A methionine lies on a strand of this site, its flexible, oily side chain offered among other hydrophobic residues and several acidic ones. The target is an archaeal SWIM-type domain-containing protein, possibly just one domain of it, and the binder is an antibody Fv. Every structure and verdict here is a computer model's opinion of the interface, with nothing measured at the bench.

Target: MSASTVRKAKKLVEEGNVIKIDDELFQVRSSSDPEKSYMVTLDSCDCLGYKNFYKFHHGKGLKANCSHLEAVRIFLQG

Starting design: VH: QVQLVQSGAEVKKPGASVKVSCKASGYTFESQPMHWVRQAPGQGLEWMGYIIAFLDQIKYNEKFRGKATMTSDTSASTAYMELSSLRSDDTAVYYCARYDKTITTIKYWGQGTTVTVSS VL: DIVMTQSPSTLSASVGDRVTITCKASQDVKNGLAWYQQKPGKAPKLLISDASTLQSGVPSRFSGSGSGTEFTLTISSLQPDDFATYFCQQPEESPLTFGQGTKLEIK

In silico complex, binder last:
Amino acid sequence: MSASTVRKAKKLVEEGNVIKIDDELFQVRSSSDPEKSYMVTLDSCDCLGYKNFYKFHHGKGLKANCSHLEAVRIFLQG
Amino acid sequence: QVQLVQSGAEVKKPGASVKVSCKASGYTFESQPMHWVRQAPGQGLEWMGYIIAFLDQIKYNEKFRGKATMTSDTSASTAYMELSSLRSDDTAVYYCARYDKTITTIKYWGQGTTVTVSS
Amino acid sequence: DIVMTQSPSTLSASVGDRVTITCKASQDVKNGLAWYQQKPGKAPKLLISDASTLQSGVPSRFSGSGSGTEFTLTISSLQPDDFATYFCQQPEESPLTFGQGTKLEIK
């Protein structure tokens, strides 16, 4: 997991950009475009970063990730 | 402008099934849940669940698990809800509904589909 | 399930009156509460989200307040167009739940 991904995820949580919809669904608001948001589950996200990570890394035993998904994980720990 | 257009009214006999459609227009790049809500005659609103078309994520209100089946066709921007083994107490108006992208509150509603189940 | 209880069930009022409708949640729903207006034969219309955030195009005579378990919808000066049924709704926890409704009748 890149340090940049973790730092970005922490900032999303700190700025209140992670919104719980239910136990399995969250909205994460974009840090770069305030008019954009992403739907995030416990293990997936509809953003391009998650999709590219999944496509490139899935068959290599690595779990797909993005800053939005990591933000949800951090949100759930605190 | 987001619009949700639902299929027309249905009259069914007990034991039949019905499939209601909800076509979205003014679609944005972001996935949003499509909610289904029913309103029996003279009654309040009951949330039935949601489907997120791009993620194929479905959440049912447990009251409707086994009664309702939610599906979608992302290429047609259309959500579906099928009701099986219809009974007279399934008579209701069924709405599809969506969030606005900047809030997590249902804002956009279809016009409703009246399903009448009578013998 | 979080039970949403509205009061009153029916309210009769005159044009120009200040009208208040109360919604009580069985559990803490924080500030997430929504208010809807529904006219006969029509879908609900979102008036207020997050307890107090007025939606675009909704007249400023509508306002909402409250947090936690008790919320109010206020119409500061009732107009003829406000005849409708009003529902509160909590989005905090599945299943999403609505109040039973308040029918506002204009004398």

Numbering runs sequentially along each chain rather than by an antibody scheme. Binder residues are marked heavy or light, and the rest belong to the target.

At the start, heavy Pro33 and heavy Leu55 rest on that methionine, Met39. Heavy Tyr50 and heavy Ile52 cover Leu25, while CDR-H3 reaches Ile21, Gln27 and their neighbors. Each step is compared with the baseline, the best design so far.

## Step 1: Heavy 52 and light 94

Q: What follows from two conservative changes, heavy p.Ile52Leu and light p.Ser94Thr?

A: The variant is inferior by the score, and the baseline stays. Heavy Ile52 in CDR-H2 lies against Leu25, and light Ser94 in CDR-L3 grazes Asp22. One change moves a branch and the other adds a methyl group, but the model cannot place the variant reliably, so contacts offer no explanation.

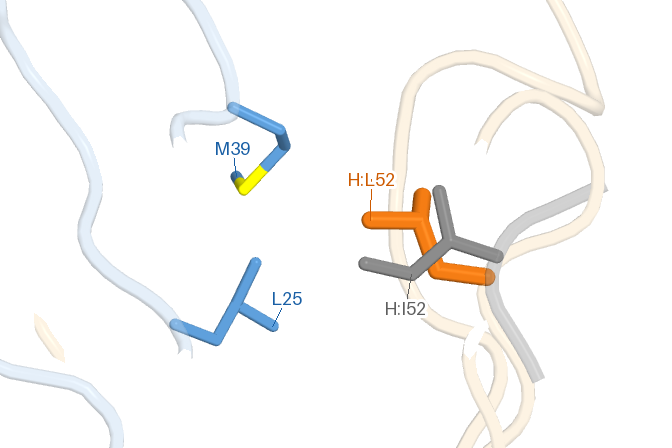
Heavy p.Ile52Leu near Leu25 and Met39, with the old side chain gray, the new one orange and target residues blue. Each close-up shows one of several predicted models, with close polar atoms joined by dashes; the discussion ignores those that don't recur across predictions.

## Step 2: Two aspartates and two hydrophobic residues

Q: How do heavy p.Glu30Asp, p.Gln32Asp and p.Lys101Leu fare with light p.Val29Ile?

A: They are expected to hurt and are dropped. Of the original residues, only heavy Lys101 in CDR-H3 is well engaged, through backbone hydrogen bonds with Gln27 and Ser37. No dependable structure emerges. A more negative binder may suit this acidic site poorly, though no single change can be blamed.

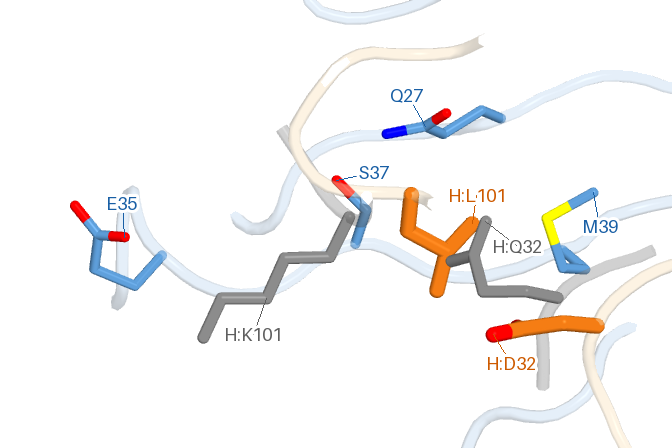
Heavy p.Lys101Leu and p.Gln32Asp with target Gln27, Glu35, Ser37 and Met39.

## Step 3: Small hydroxyl side chains

Q: What if light p.Ser94Thr comes with heavy p.Phe54Ser instead?

A: This design is more likely to bind, by the model, and becomes the baseline. Heavy Phe54 in CDR-H2 has no steady partner, whereas serine hydrogen-bonds to Asp46, a natural pairing of hydroxyl and carboxylate. Light Thr94 meets Asp22 and hydrogen-bonds to Asp23. The binder shifts, bringing heavy Ile52 onto Met39 and heavy Lys59 into a salt bridge with Glu24, while heavy Ser31 leaves Asp46. Either change could contribute.

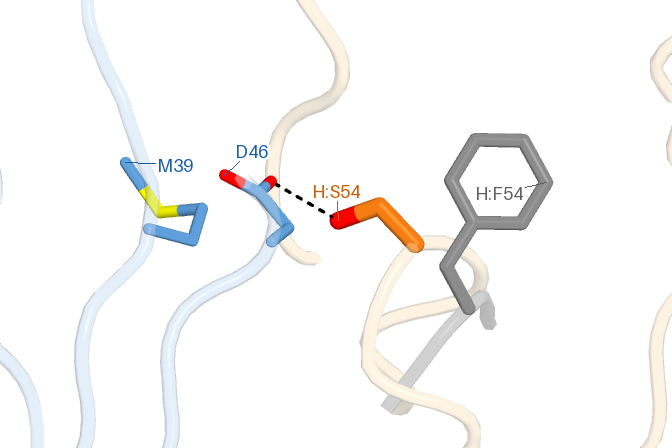
Heavy p.Phe54Ser with target Met39 and Asp46.

## Step 4: A ring at heavy 55

Q: What do heavy p.Leu55Phe and light p.Glu93Ser do?

A: By the score the pair is far inferior, so neither stays. Heavy Leu55 in CDR-H2 nestles among Met39, Ser44, Cys45 and Asp46, while light Glu93 only brushes Asp23. A rigid ring may fit that space badly, but the variant's placement is too uncertain to tell.

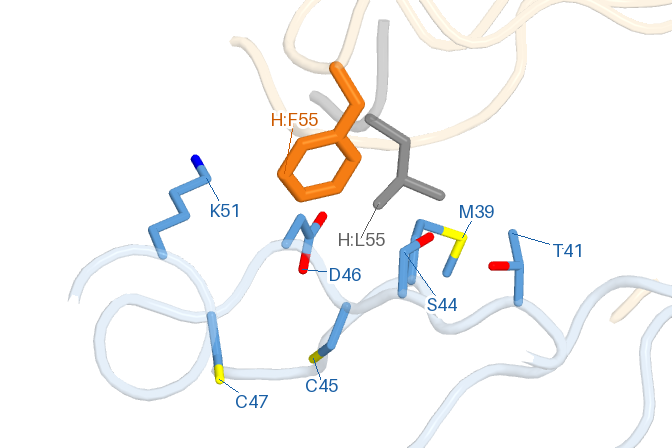
Heavy p.Leu55Phe, laid onto the earlier design's pose, with target Met39, Thr41, Ser44, Cys45 and Asp46.

## Step 5: Heavy 54 and light 91

Q: Where do heavy p.Ser54Tyr and light p.Pro91Asp lead?

A: The score is about level, and the baseline holds. Tyrosine gives up the hydrogen bond to Asp46 but lies against Asp46 and Lys51. Light Asp91 loses proline's faint touch on Ile21 and Asp22. In the shifted pose, heavy Leu55 and heavy Gln57 reach Thr41, so new packing may offset the lost bonds.

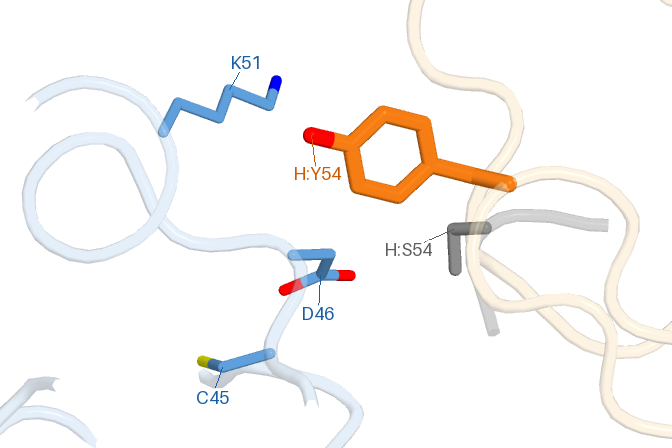
Heavy p.Ser54Tyr, with the old binder laid onto the new pose, beside target Cys45, Asp46 and Lys51.

## Step 6: All three heavy loops

Q: What comes of heavy p.Glu30Asn, p.Gln32Tyr, p.Leu55Trp and p.Thr102Tyr together?

A: Binding is far less likely, by the model, and the set is discarded. The two CDR-H1 positions contribute little contact beforehand, but heavy Leu55 is closely surrounded and heavy Thr102 makes a backbone hydrogen bond with Arg29. Without a trustworthy new pose, crowding by tryptophan is only an inference, though it agrees with step 4.

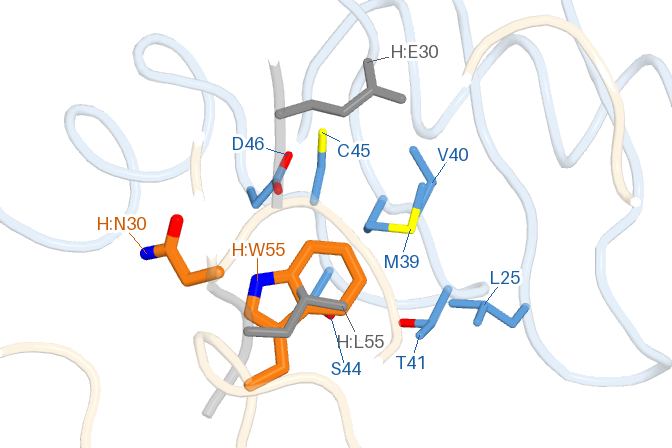
Heavy p.Leu55Trp and p.Glu30Asn with target Leu25, Met39, Thr41, Cys45 and Asp46.

## Step 7: Heavy 33 and 55

Q: Both positions touch Met39, so what happens with heavy p.Pro33Met and p.Leu55Val?

A: The result is far superior by the score, and both changes enter the baseline. In CDR-H1, heavy Met33 reaches Ile21, where proline sat on Met39. Heavy Val55 fits against Thr41, Cys45 and Asp46. As the binder resettles, heavy Tyr99 gains a hydrogen bond to Gln27, and salt bridges to Lys20 and Glu24 disappear. A closer hydrophobic fit plausibly outweighs those charge pairs.

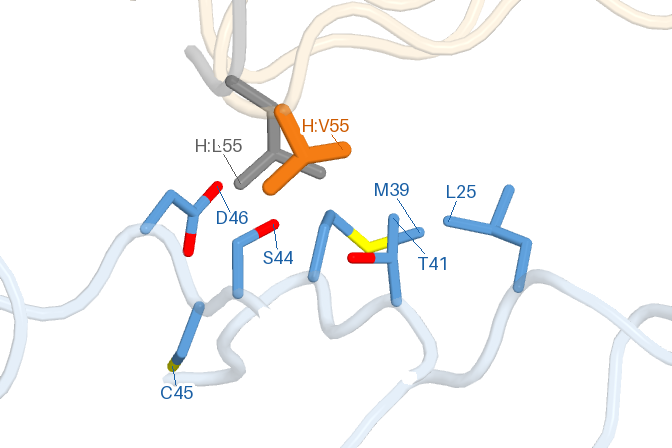
Heavy p.Leu55Val with target Met39, Thr41, Ser44, Cys45 and Asp46.

## Step 8: Heavy 55 and light 91

Q: Does it matter if heavy p.Val55Leu restores the leucine, alongside light p.Pro91Lys?

A: The model sees little difference, so the baseline keeps valine. Leucine adds Met39 to valine's contacts, heavy Ser54 loses its packing against Asp46, and light Lys91 merely skims Ile21. This hints that heavy Met33 matters more than valine in step 7, although the light change prevents a clean comparison.

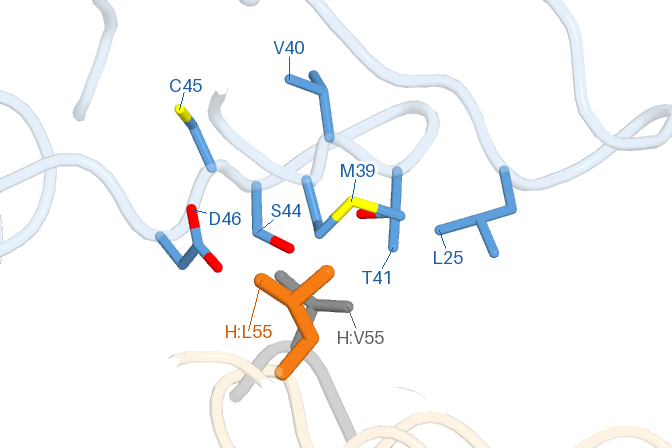
Heavy p.Val55Leu with target Met39, Val40, Thr41, Cys45 and Asp46.

## Step 9: Aromatics in CDR-H2

Q: How does the model judge heavy p.Ser54Trp with heavy p.Lys59Tyr?

A: They are expected to hurt badly and go no further. Heavy Ser54 hydrogen-bonds to Asp46, and heavy Lys59 hovers by Asp22 and Glu24. The variant finds no convincing placement. Losing both a small hydrogen-bond donor and a positive charge near these acids could be responsible, as could the added bulk.

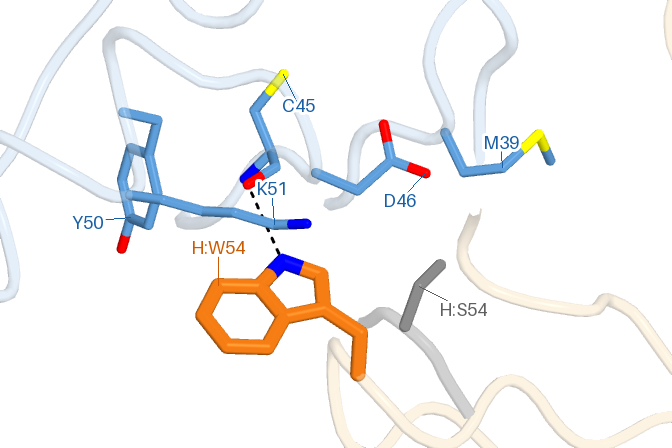
Heavy p.Ser54Trp with target Met39, Cys45, Asp46, Tyr50 and Lys51.

## Step 10: Four contact residues

Q: What is the effect of heavy p.Tyr50Met, p.Ile52Pro, p.Ser54Thr and p.Lys101Arg?

A: The variant is much less likely to bind, by the model, and is set aside. In the baseline, heavy Tyr50 hydrogen-bonds to Asp22, heavy Ile52 covers Leu25 and Met39, heavy Ser54 holds Asp46, and heavy Lys101 lies along Gln27, Ser37 and Met39. Methionine lacks tyrosine's hydroxyl and proline may distort CDR-H2, but with no reliable structure the causes stay entangled.

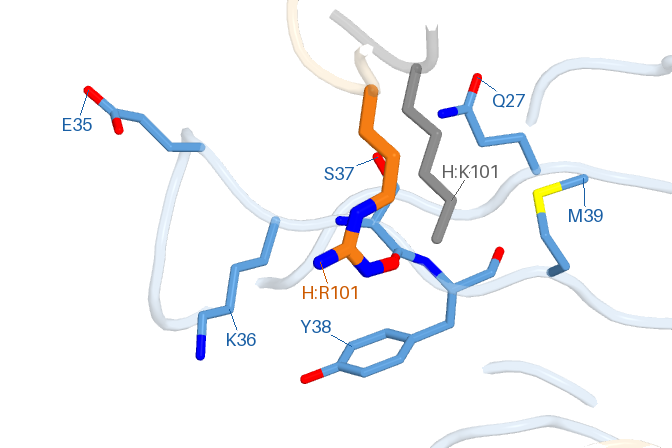
Heavy p.Lys101Arg with target Gln27, Glu35, Ser37 and Met39.

## Step 11: Heavy 54 and 104

Q: What should we expect from heavy p.Ser54Val and p.Thr104Glu?

A: A far inferior design by the score, which leaves the baseline in place. Heavy Glu104 in CDR-H3 meets Ile19 and forms a salt bridge with Arg29, where threonine hardly engages. Valine still touches Asp46 but cannot hydrogen-bond through its side chain, and heavy Tyr99 leaves Ile21. The new bridge may be too little to repay those losses.

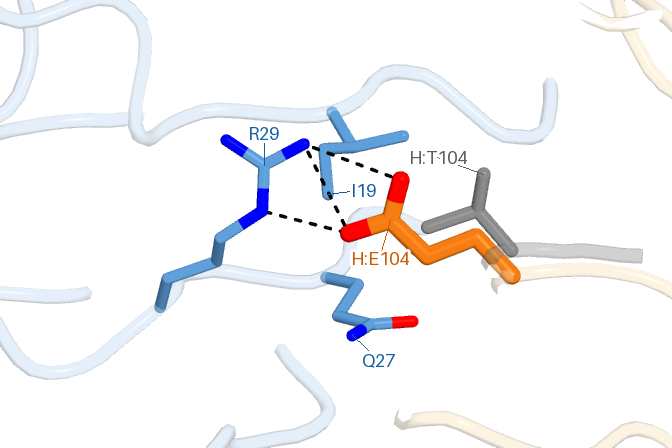
Heavy p.Thr104Glu with target Ile19, Gln27 and Arg29.

## Step 12: Across CDR-H2, H3 and L3

Q: What about heavy p.Ile52Leu, p.Val55Met and p.Tyr99Leu with light p.Thr94Lys?

A: This combination is expected to hurt greatly and is not kept. Heavy Leu52 retains Leu25 and Met39, heavy Met55 adds Met39 and Ser44, and light Lys94 trades a hydrogen bond with Asp22 for one with the Ile21 backbone. Heavy Leu99, however, loses tyrosine's hold on Ile21 and Gln27, and in the shifted pose heavy Lys101 also releases Gln27. That loosening of CDR-H3 seems the likeliest cost.

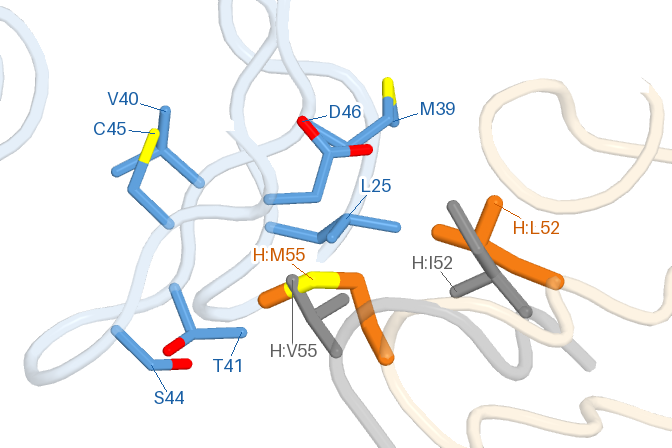
Heavy p.Val55Met and p.Ile52Leu with target Leu25, Met39, Thr41, Ser44 and Cys45.

## Step 13: CDR-H1 and CDR-H2

Q: How do heavy p.Ser31Glu, p.Gln32Tyr, p.Ile52Leu and p.Val55Leu compare?

A: They are expected to help, and all four join the baseline. Heavy Leu55 adds Met39 and Val40 to valine's contacts, while heavy Leu52 keeps Leu25 and Met39. Heavy position 31 remains marginal and 32 has no steady partner. Heavy Gln57 moves from Glu24 to Thr41. The two leucines may pack well together, but neither improves the score in its earlier combinations, so the credit stays with the set.

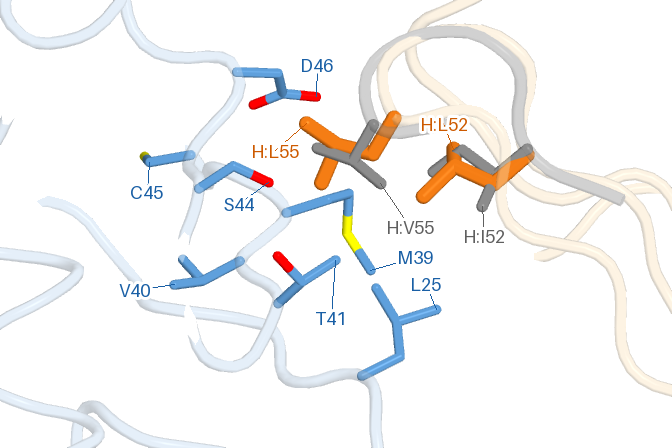
Heavy p.Val55Leu and p.Ile52Leu with target Leu25, Met39, Val40, Thr41 and Cys45.

## Step 14: Moving a positive charge

Q: What results from heavy p.Ser54Arg and p.Lys101Ser?

A: The model rates binding much less likely, and the baseline stands. Arginine touches Asp46 without serine's hydrogen bond and brings its charge close to Lys51, which probably repels it. Heavy Ser101 keeps the backbone bond to Gln27 but loses lysine's packing along Gln27, Ser37 and Met39 and its bond to the Ser37 backbone. Heavy Leu55 also slips off Cys45.

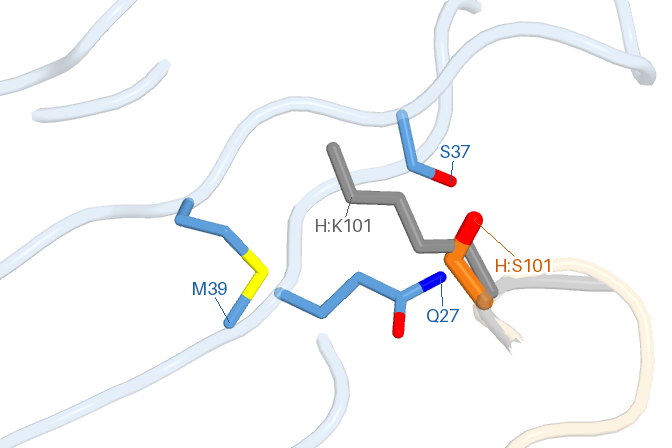
Heavy p.Lys101Ser with target Gln27, Ser37 and Met39.

## Step 15: Heavy 31 and 102

Q: How do two polar swaps, heavy p.Glu31Asp and p.Thr102Asn, turn out?

A: They prove far inferior by the score and are left behind. Both positions gain partners after having little or no contact: heavy Asp31 forms a salt bridge with Lys51, and heavy Asn102 hydrogen-bonds to Gln27. But the binder moves, heavy Met33 abandons Ile21 and Leu25 for Met39, and heavy Leu52 loses Leu25. The polar gains seem to come at the expense of more valuable packing.

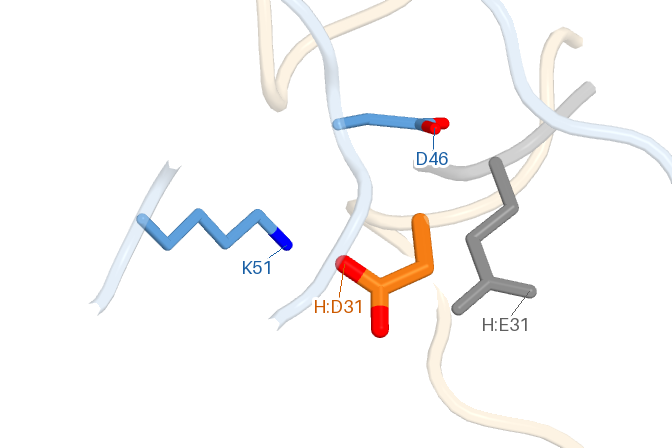
Heavy p.Glu31Asp with target Asp46 and Lys51.

## Step 16: CDR-H1 and CDR-L3

Q: What do heavy p.Phe29Ser and p.Met33Leu bring with light p.Pro91His and p.Thr94Pro?

A: The set is expected to hurt severely, and none of it is adopted. Heavy Leu33 keeps Ile21 and Leu25 and adds Met39, light Pro94 stays on Asp22, and the other two positions remain out of steady contact. Heavy Ser54 loses packing against Asp46, but the contacts hardly explain so large a drop. Heavy Phe29 may support its loop from within.

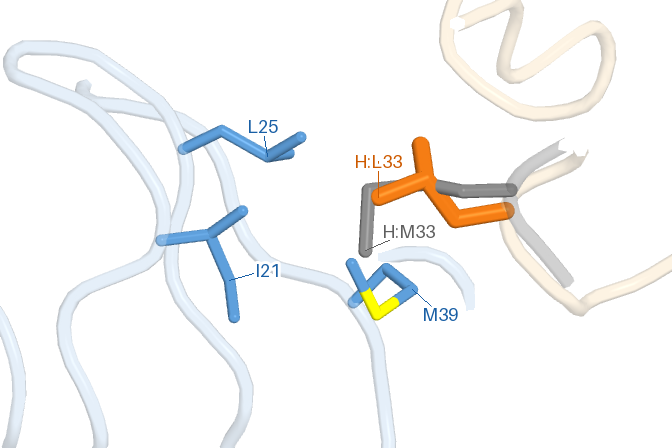
Heavy p.Met33Leu with target Ile21, Leu25 and Met39.

## What this target wants

The best design is that of step 13, far superior to the start by the score and with a confidently predicted interface. It carries heavy p.Ser31Glu, p.Gln32Tyr, p.Pro33Met, p.Ile52Leu and p.Phe54Ser, plus light p.Ser94Thr.

Final design: VH: QVQLVQSGAEVKKPGASVKVSCKASGYTFEEYMMHWVRQAPGQGLEWMGYILASLDQIKYNEKFRGKATMTSDTSASTAYMELSSLRSDDTAVYYCARYDKTITTIKYWGQGTTVTVSS VL: DIVMTQSPSTLSASVGDRVTITCKASQDVKNGLAWYQQKPGKAPKLLISDASTLQSGVPSRFSGSGSGTEFTLTISSLQPDDFATYFCQQPEETPLTFGQGTKLEIK

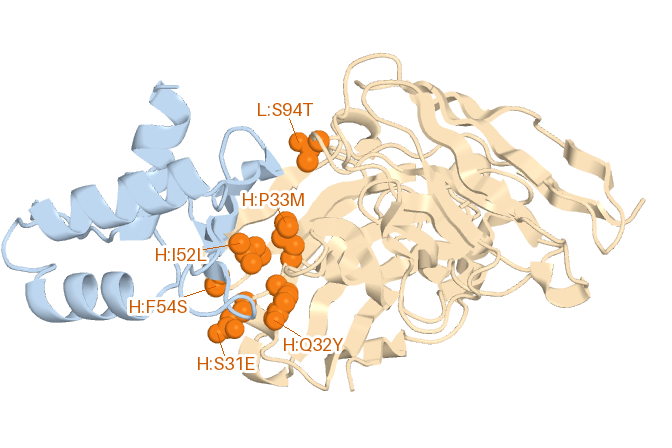
The whole final complex, target pale blue and binder pale orange, with side chains that differ from the start as orange spheres.

The predictions favor nonaromatic hydrophobic cover for Ile21, Leu25 and Met39, supplied by methionine at heavy 33 and leucine or isoleucine at heavy 52. Leucine or valine at heavy 55 extends that cover to Thr41 and Cys45.

Around this center they favor hydroxyl groups: heavy Tyr50 bonding to Asp22, heavy Ser54 to Asp46 and heavy Tyr99 to Gln27, with light Thr94 resting against Asp22. Tyrosine at heavy 54 also appears tolerated in one setting. Heavy Lys101 provides a long side chain across Gln27, Ser37 and Met39.

They disfavor variants with rings at heavy 55, arginine at heavy 54 near Lys51, shorter side chains at heavy 99 or 101, or new salt bridges gained while packing on Ile21 or Leu25 is lost. Because every step combines changes, each of these preferences is an inference from the pattern.